# An antibody Fv against a carrier domain-containing protein

The target was a carrier domain-containing protein from the PVC group: MKDNKDIVKKITDYIATNYSDRVDMTRLPMQGGLISYLGIDSMHSLEILIDMESIFGIEITDELLSIKLVDNVEYLTETISRILCKTG

The starting heavy (HC) and light (LC) chains, each numbered sequentially, were: VH: EVKLVESGGGLVQPGGSRKLSCAASGFTLRNYAMAWVRQAPGKGPEWVAFIIKIFNEEYYADTVTGRFTISRENAKNTLYLEMSSLRSEDTAMYYCARLNVRGRYGRPIDYWGQGTSVTVSS VL: DVVMTQTPLSLPVSLGDQASISCRSSQSLVDGLGNIYLHWYLQKPGQSPKLLIYKVSNRFSGVPDRFSGSGSGTDFTLKISRVEAEDLGVYFCSQFTSVPFTFGGGTKLEIK

Predicted structure:
Amino acid sequence: MKDNKDIVKKITDYIATNYSDRVDMTRLPMQGGLISYLGIDSMHSLEILIDMESIFGIEITDELLSIKLVDNVEYLTETISRILCKTG
Amino acid sequence: EVKLVESGGGLVQPGGSRKLSCAASGFTLRNYAMAWVRQAPGKGPEWVAFIIKIFNEEYYADTVTGRFTISRENAKNTLYLEMSSLRSEDTAMYYCARLNVRGRYGRPIDYWGQGTSVTVSS
Amino acid sequence: DVVMTQTPLSLPVSLGDQASISCRSSQSLVDGLGNIYLHWYLQKPGQSPKLLIYKVSNRFSGVPDRFSGSGSGTDFTLKISRVEAEDLGVYFCSQFTSVPFTFGGGTKLEIK
Repeated sequence: MKDNKDIVKKITDYIATNYSDRVDMTRLPMQGGLISYLGIDSMHSLEILIDMESIFGIEITDELLSIKLVDNVEYLTETISRILCKTG
Repeated sequence: EVKLVESGGGLVQPGGSRKLSCAASGFTLRNYAMAWVRQAPGKGPEWVAFIIKIFNEEYYADTVTGRFTISRENAKNTLYLEMSSLRSEDTAMYYCARLNVRGRYGRPIDYWGQGTSVTVSS
Repeated sequence: DVVMTQTPLSLPVSLGDQASISCRSSQSLVDGLGNIYLHWYLQKPGQSPKLLIYKVSNRFSGVPDRFSGSGSGTDFTLKISRVEAEDLGVYFCSQFTSVPFTFGGGTKLEIK
């Protein structure tokens, strides 16, 4: 199992790098509401998921894709962790 | 090599229907936002429709809403545009377009097909 | 809808000249995240458009360094430092910040 703290750190570092300009990273919602907090649209959401595939070297298959993956950092972390465990 | 090949155009009478196809190769269609863009002679391109798999979302220009339907068939790596109630102002070259939604590119159309011509005339 | 206005509509040049094409949007293209989704395309005669510059100033793969983009807010410029015959055609700017995504009407680069 990958360390979920390492996965969370990479996700939050990504958000900080790409979205921090008007966003308080200390108030980042981790358990739902990220989409509204970042003020992003469907295109941004797709971009985020594609970037997660690149960062973690994974493929997120169609059956795993959902709005919840972008909206909920903890759920995204769990999903990435499961994918990495399957390959590792 | 990324390729997008449109087909299904031609001459059609007003009120008629057409189904355009776009065969994609060199990439997996499901991993991208895909669009149809049209260009009337001597005019700039016009965004017609796009589809985003993750949300089952389809977006249409106001000029085609209710008349056109975008869809895709991932097993065949093919994008479609079903057009009905065609009007003379729909006469254009129709392009299949792939949006590069990776974070550093910012969703430009990175590949256009060669286009298929639709002419709506009596 | 965001209106994209290009000037000039036609730009006659001699080979080797510098060329400059302007694109103005009816509203700011800076989104709430600071991104500017302003892109440029070149359409050569009888061909489909091809991506030239993305996000204001970034050259797409295979685009020569004589092409450069700049601008901010509502005013954007594409420059060609030394025009070559293969650069002739119609240039389109576009905004992909707001739905519906919109394009300029084009600038035709042609020989004097």

All structures were computed, and every effect was inferred by comparing predicted interfaces, with nothing measured.

## CDR-H2 and the target helix

We began with HC I54A, and its predicted consequence was stronger binding. The isoleucine had rested against target L49, which the alanine only grazed. But HC I52 now reached target L46, and HC F55 reached both L46 and L49, so the smaller side chain probably let its neighbours settle closer. This replacement was carried forward.

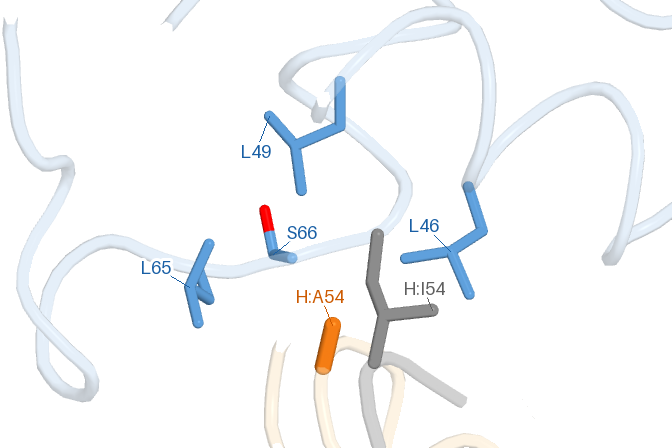
HC I54A beside target L46, L49, L65 and S66, with the old side chain gray, the new one orange and target residues blue. These views use one predicted model apiece and draw its polar contacts as dashes; the description keeps to bonds found in a majority of the models.

After HC I52M, predicted affinity stood far below that of the best design so far. The isoleucine had nestled against target S42, M43 and L46, while the variant could not be placed reliably. Methionine is hydrophobic too, so its longer, unbranched shape may have been the difficulty.

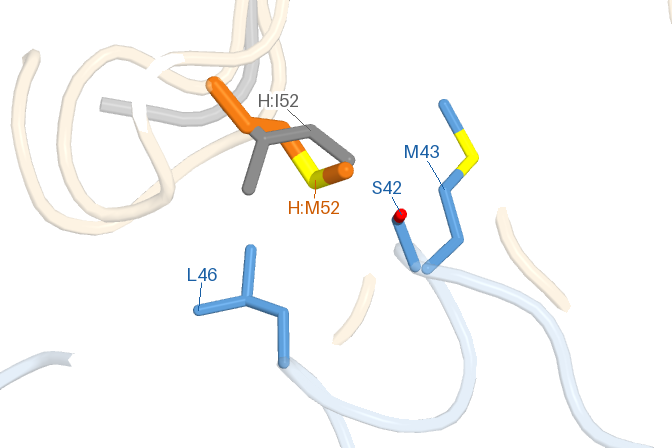
HC I52M with target S42, M43 and L46.

## The loops around target M43 and H44

In the HC N31Q/LC D31Y variant, modelled recognition was poorer than in the best design so far. The glutamine kept the contact with target I50, and the tyrosine leaned on target H44, which the aspartate had only brushed. However, HC R107 lost its hydrogen bond to H44, HC V101 left target E47, and LC L33 left target R22. Perhaps the ring crowded an existing arrangement, though either replacement could have been responsible.

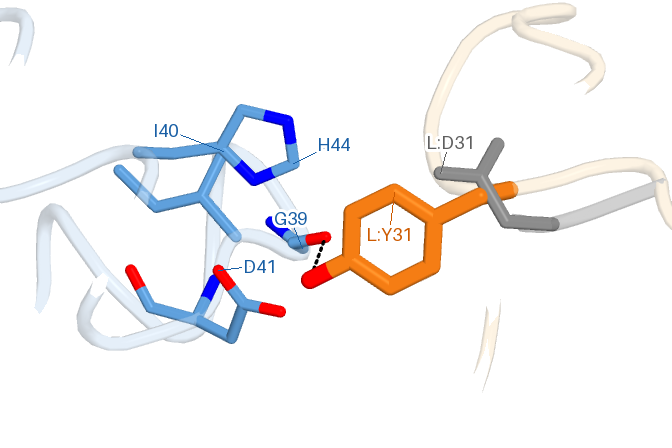
LC D31Y with target G39, I40, D41 and H44.

Introduce HC L99K/HC R107K/LC D31F, as the next step did, and what you got was a steep decline in predicted binding. No dependable pose emerged. HC L99 and R107 had both lain against target M43, with R107 also bonding to target D41 and H44, while LC D31 had hardly reached H44. A new charge beside methionine and the loss of arginine's branched hydrogen-bonding tip were both plausible costs, but neither was tested alone.

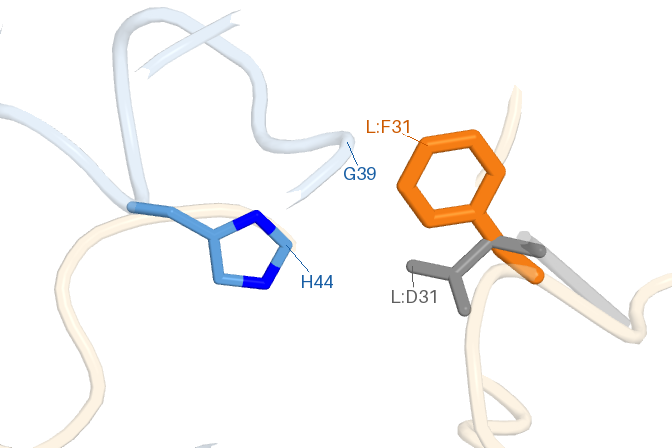
LC D31F, laid onto the earlier design's pose, with target G39 and H44.

## The central face, from target S42 to I50

Then came HC F55D, with greatly weakened binding as its computed consequence. The phenylalanine had covered target S42, S45, L46, L49, S66, I67 and V70, and the variant had no trustworthy pose. A small, charged carboxylate was presumably a poor match for so broad and oily a patch.

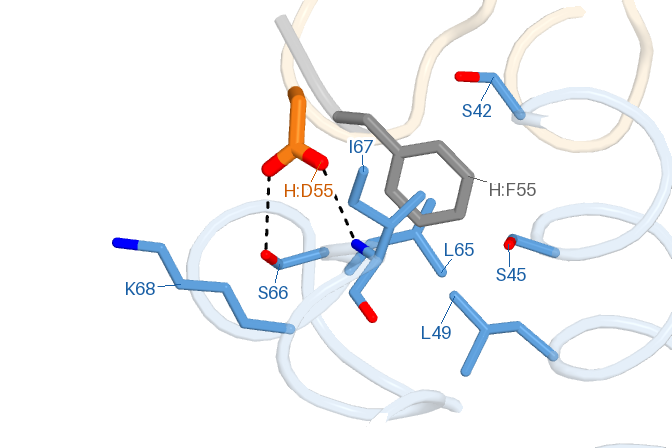
HC F55D with target S42, S45, L49, L65, S66 and I67.

Expected affinity after HC V101P fell below that of the best design so far. Valine had touched target M43, L46 and E47, but proline kept only L46. HC F50 and LC F101 also came away from M43, and HC R107 lost its bond to target H44, suggesting that the constrained backbone disturbed the wider site.

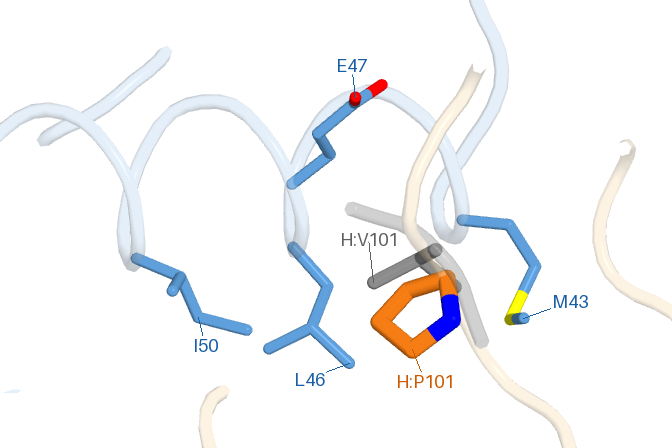
HC V101P with target M43, L46, E47 and I50.

With HC F55H/HC G103D, predicted recognition was much poorer than in the best design so far, and the model found no convincing pose. Histidine offered a smaller, more polar ring to the patch that HC F55 had covered. Aspartate put a negative charge where the glycine backbone had hydrogen-bonded to target E47, itself negative. Either could have accounted for the result.

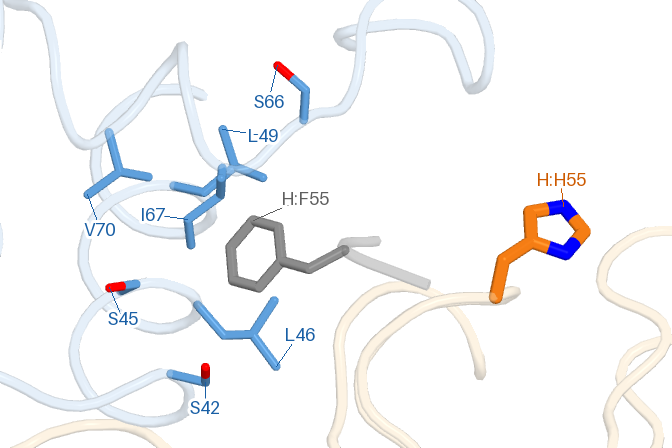
HC F55H, laid onto the earlier design's pose, with target S42, L46, L49 and I67.

## CDR-H1, CDR-L1 and the surrounding contacts

We next introduced HC N31S/LC G32N, and what we got was an improvement in modelled binding. The serine drew back from target I50, and HC V101 lost touch with target E47. But where the glycine had made no lasting contact, the asparagine hydrogen-bonded through its backbone to target R22 and also bonded to the backbone of target G39. Those bonds offered a likely explanation, although the replacements were not separated. Both were kept.

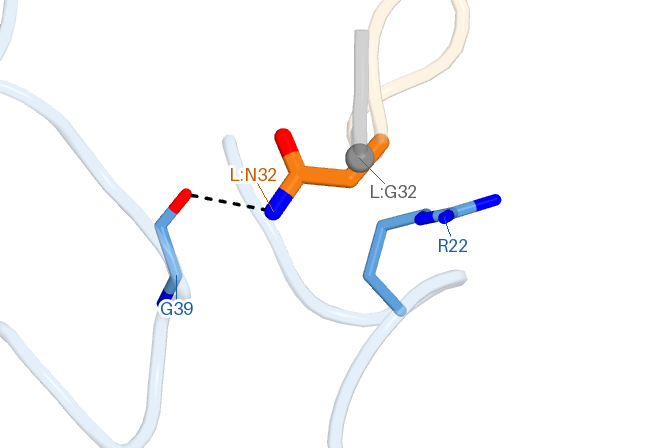
LC G32N with target R22 and G39.

The predicted consequence of HC A33G was weaker binding. Alanine had only skimmed target M43 and L46, and glycine retained just a faint contact with L46. The bond from HC R107 to target H44 disappeared too, so that little methyl group may have helped hold the site in shape.

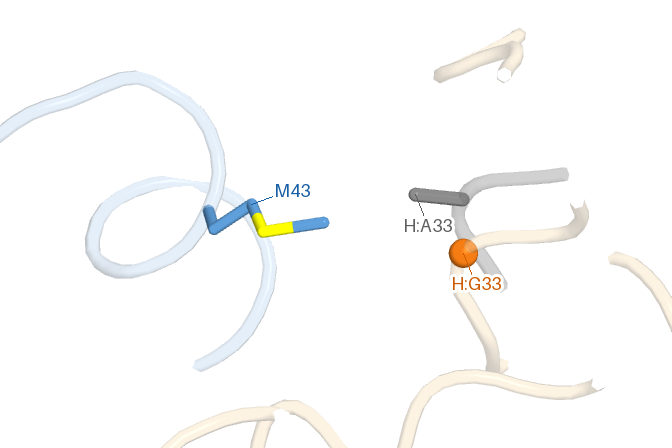
HC A33G with target M43.

After HC E57Y/LC D31G, computed affinity stood far below that of the best design so far. Glutamate had hydrogen-bonded to target S42, which tyrosine scarcely reached. The glycine gave up the aspartate's light contact with target H44, and HC R107 again lost its bond there. Polar anchors had thus gone on both sides of target M43, which may explain the size of the drop.

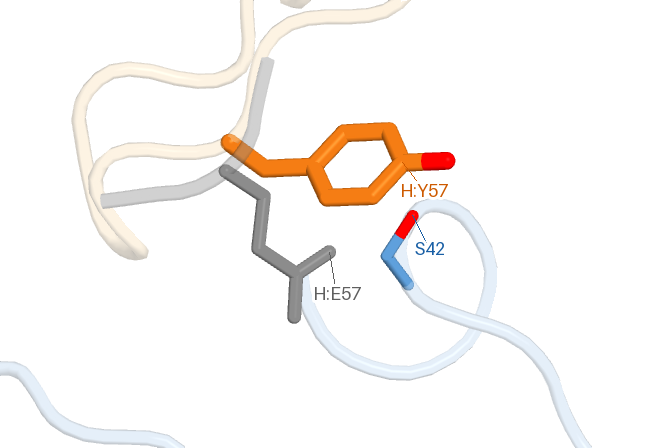
HC E57Y with target S42.

In the HC S31D/HC G103P variant, modelled recognition was far poorer than in the best design so far. The serine had just brushed target I50, whereas the aspartate sat near the like charge of target E53. Proline, which has no backbone NH, merely rested against target E47, where glycine had made a hydrogen bond. Repulsion and the missing bond may both have contributed.

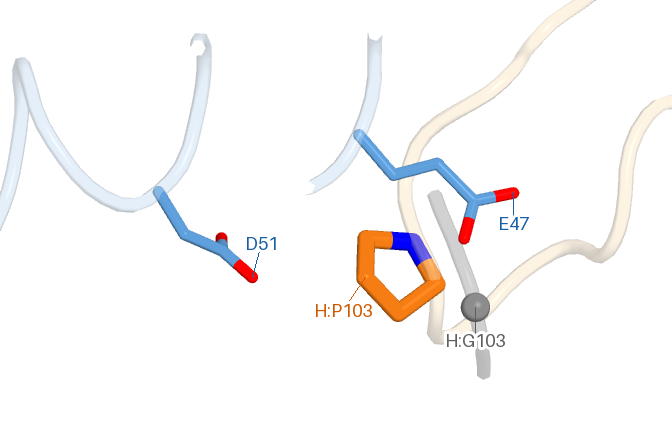
HC G103P with target E47 and D51.

Introducing LC Y37V gave us a large decline in predicted binding. The tyrosine had hydrogen-bonded to target H44, and valine, short and without a hydroxyl, made no stable contact. LC F101 also lost target M43, and a new contact between HC R30 and target E59 apparently did not compensate.

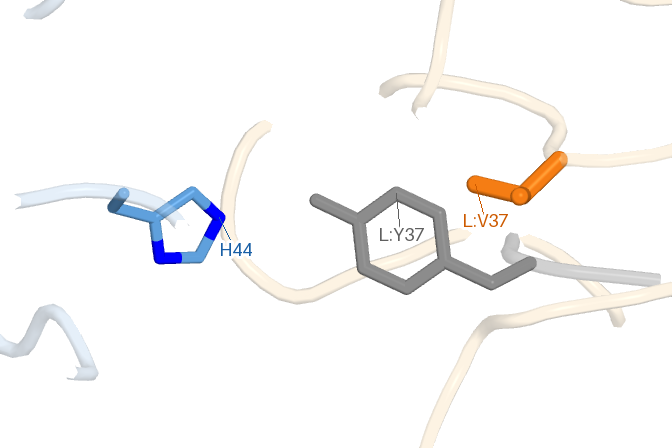
LC Y37V with target H44.

## The rim and the pocket for target M43

For HC K53I/HC Y59H/LC F96Q, the computed consequence was strengthened binding. HC Y59 had only grazed target S42, the other two original residues had no persistent contact, and neither did any of the new ones. The contacts therefore did not explain the gain. All three replacements were carried forward.

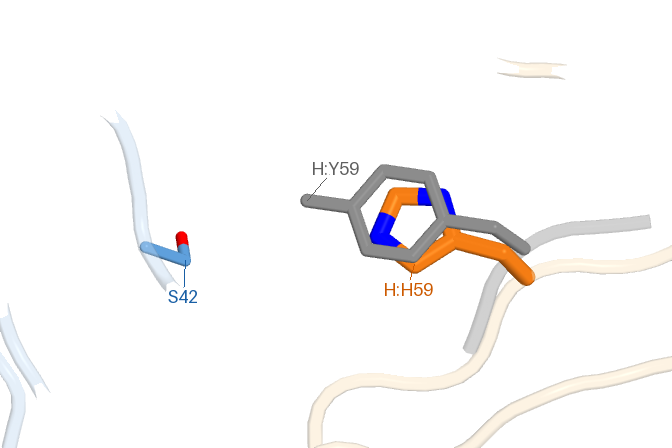
HC Y59H with target S42.

Predicted affinity after HC R30N/HC R102N/LC L33S stood below that of the best design so far. HC R30 had formed a salt bridge with target E53, bonded to the backbone of I60 and touched L65; its replacement hydrogen-bonded to target D62 instead. HC R102 gave up a salt bridge with target D51 for a faint contact with E47. The serine traded leucine's packing against target R22, I40 and H44 for hydrogen bonds to R22. Taken together, the new bonds seemed not to repay the lost charge pairs and packing.

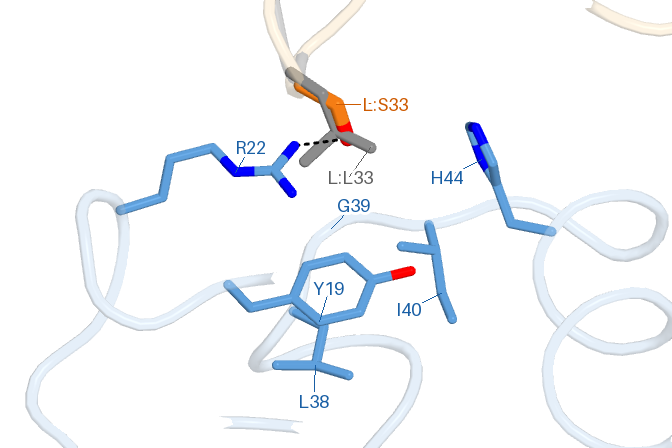
LC L33S with target Y19, R22, I40 and H44.

In the HC F50Y/HC I52D/LC L33T variant, expected recognition was much poorer than in the best design so far, with no reliable pose. HC F50 had lain against target M43, HC I52 against S42, M43 and L46, and LC L33 against R22, I40 and H44. Every replacement added polarity at a packing position. The charge at HC 52 was a natural suspect, but its effect was not isolated.

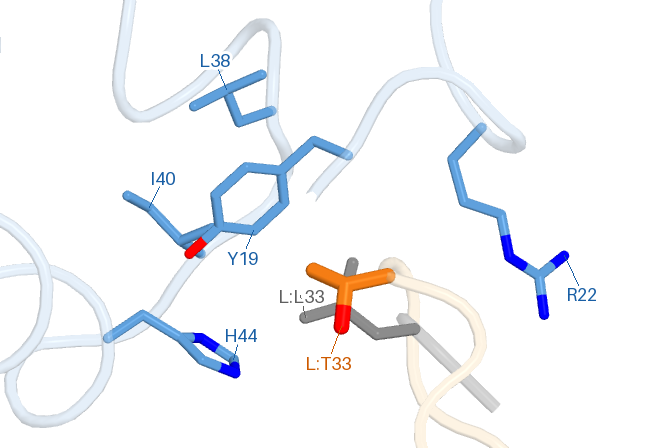
LC L33T with target Y19, R22, L38, I40 and H44.

When we introduced HC R102K, we got no real shift in predicted binding. Lysine preserved the salt bridge with target D51, and HC V101 regained contact with target E47. Either positive side chain seemed to serve, and the arginine stayed.

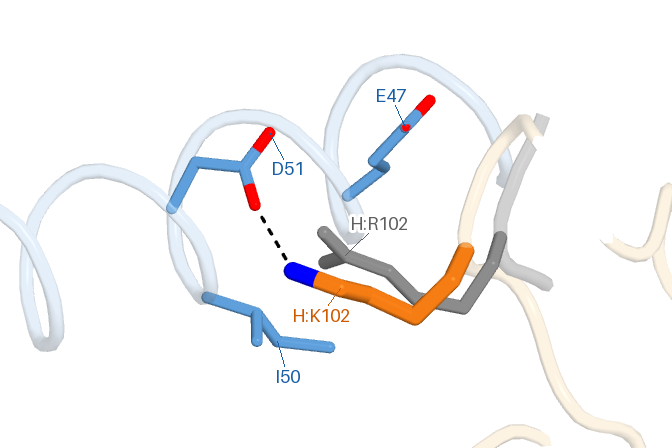
HC R102K with target E47, I50 and D51.

The modelled consequence of HC L99N/LC L33I/LC G34T was weakened binding. Asparagine still touched target M43, but with a polar group in place of leucine's hydrocarbon. Isoleucine only skimmed target R22, I40 and H44, where LC L33 had packed, and threonine, like glycine, hardly reached R22. HC R102 gained contact with target E47 and HC R107 with H44, but LC F101 lost M43. Looser hydrophobic packing was a plausible cause.

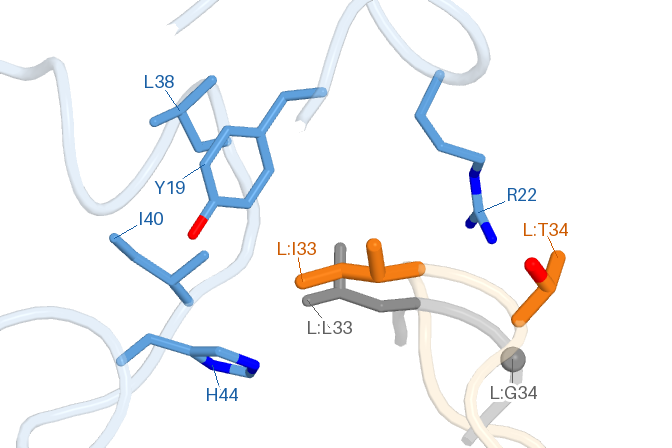
LC L33I/LC G34T with target Y19, R22, L38, I40 and H44.

## What this target wants from a binder

The best design overall carried HC N31S/K53I/I54A/Y59H and LC G32N/F96Q. It was predicted to bind far better than the start, with moderate confidence in its interface.

Its sequences were: VH: EVKLVESGGGLVQPGGSRKLSCAASGFTLRSYAMAWVRQAPGKGPEWVAFIIIAFNEEHYADTVTGRFTISRENAKNTLYLEMSSLRSEDTAMYYCARLNVRGRYGRPIDYWGQGTSVTVSS VL: DVVMTQTPLSLPVSLGDQASISCRSSQSLVDNLGNIYLHWYLQKPGQSPKLLIYKVSNRFSGVPDRFSGSGSGTDFTLKISRVEAEDLGVYFCSQQTSVPFTFGGGTKLEIK

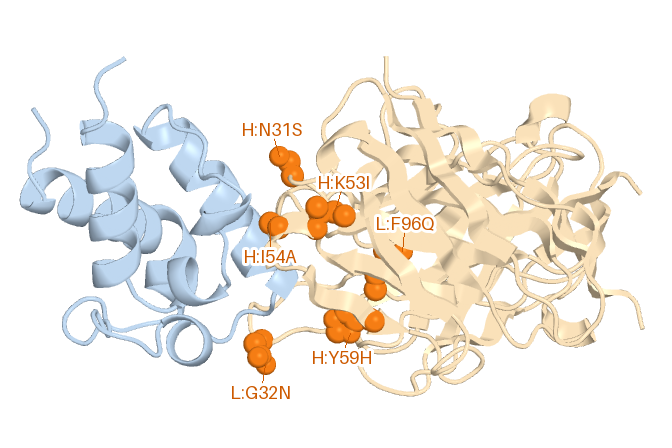
The final complex, with the target pale blue, the binder pale orange and side chains that differ from the start as orange spheres.

So what did the predictions favor? At the centre, they favored a largely hydrophobic enclosure for target M43, built from HC F50, I52, L99 and V101 and LC F101. Next to it, they favored phenylalanine at HC 55, spread over target L46, L49 and I67, with a small neighbour at HC 54.

Around that core, the preferred designs kept polar anchors: HC R107 to target D41 and H44, LC Y37 to H44, HC E57 to S42, and LC N32 to the G39 backbone. Positive side chains at HC 30 and 102 met target E53 and D51, the backbone of HC G103 met E47, and LC L33 packed against R22, I40 and H44.

The predictions argued against methionine at HC 52, aspartate at HC 55, proline at HC 101, glycine at HC 33 and valine at LC 37, each tested alone. More tentatively, since the evidence came from combined replacements, they advised against adding polarity around target M43, placing acids near target E47 or E53, or disturbing the hydrogen bond from HC R107 to target H44.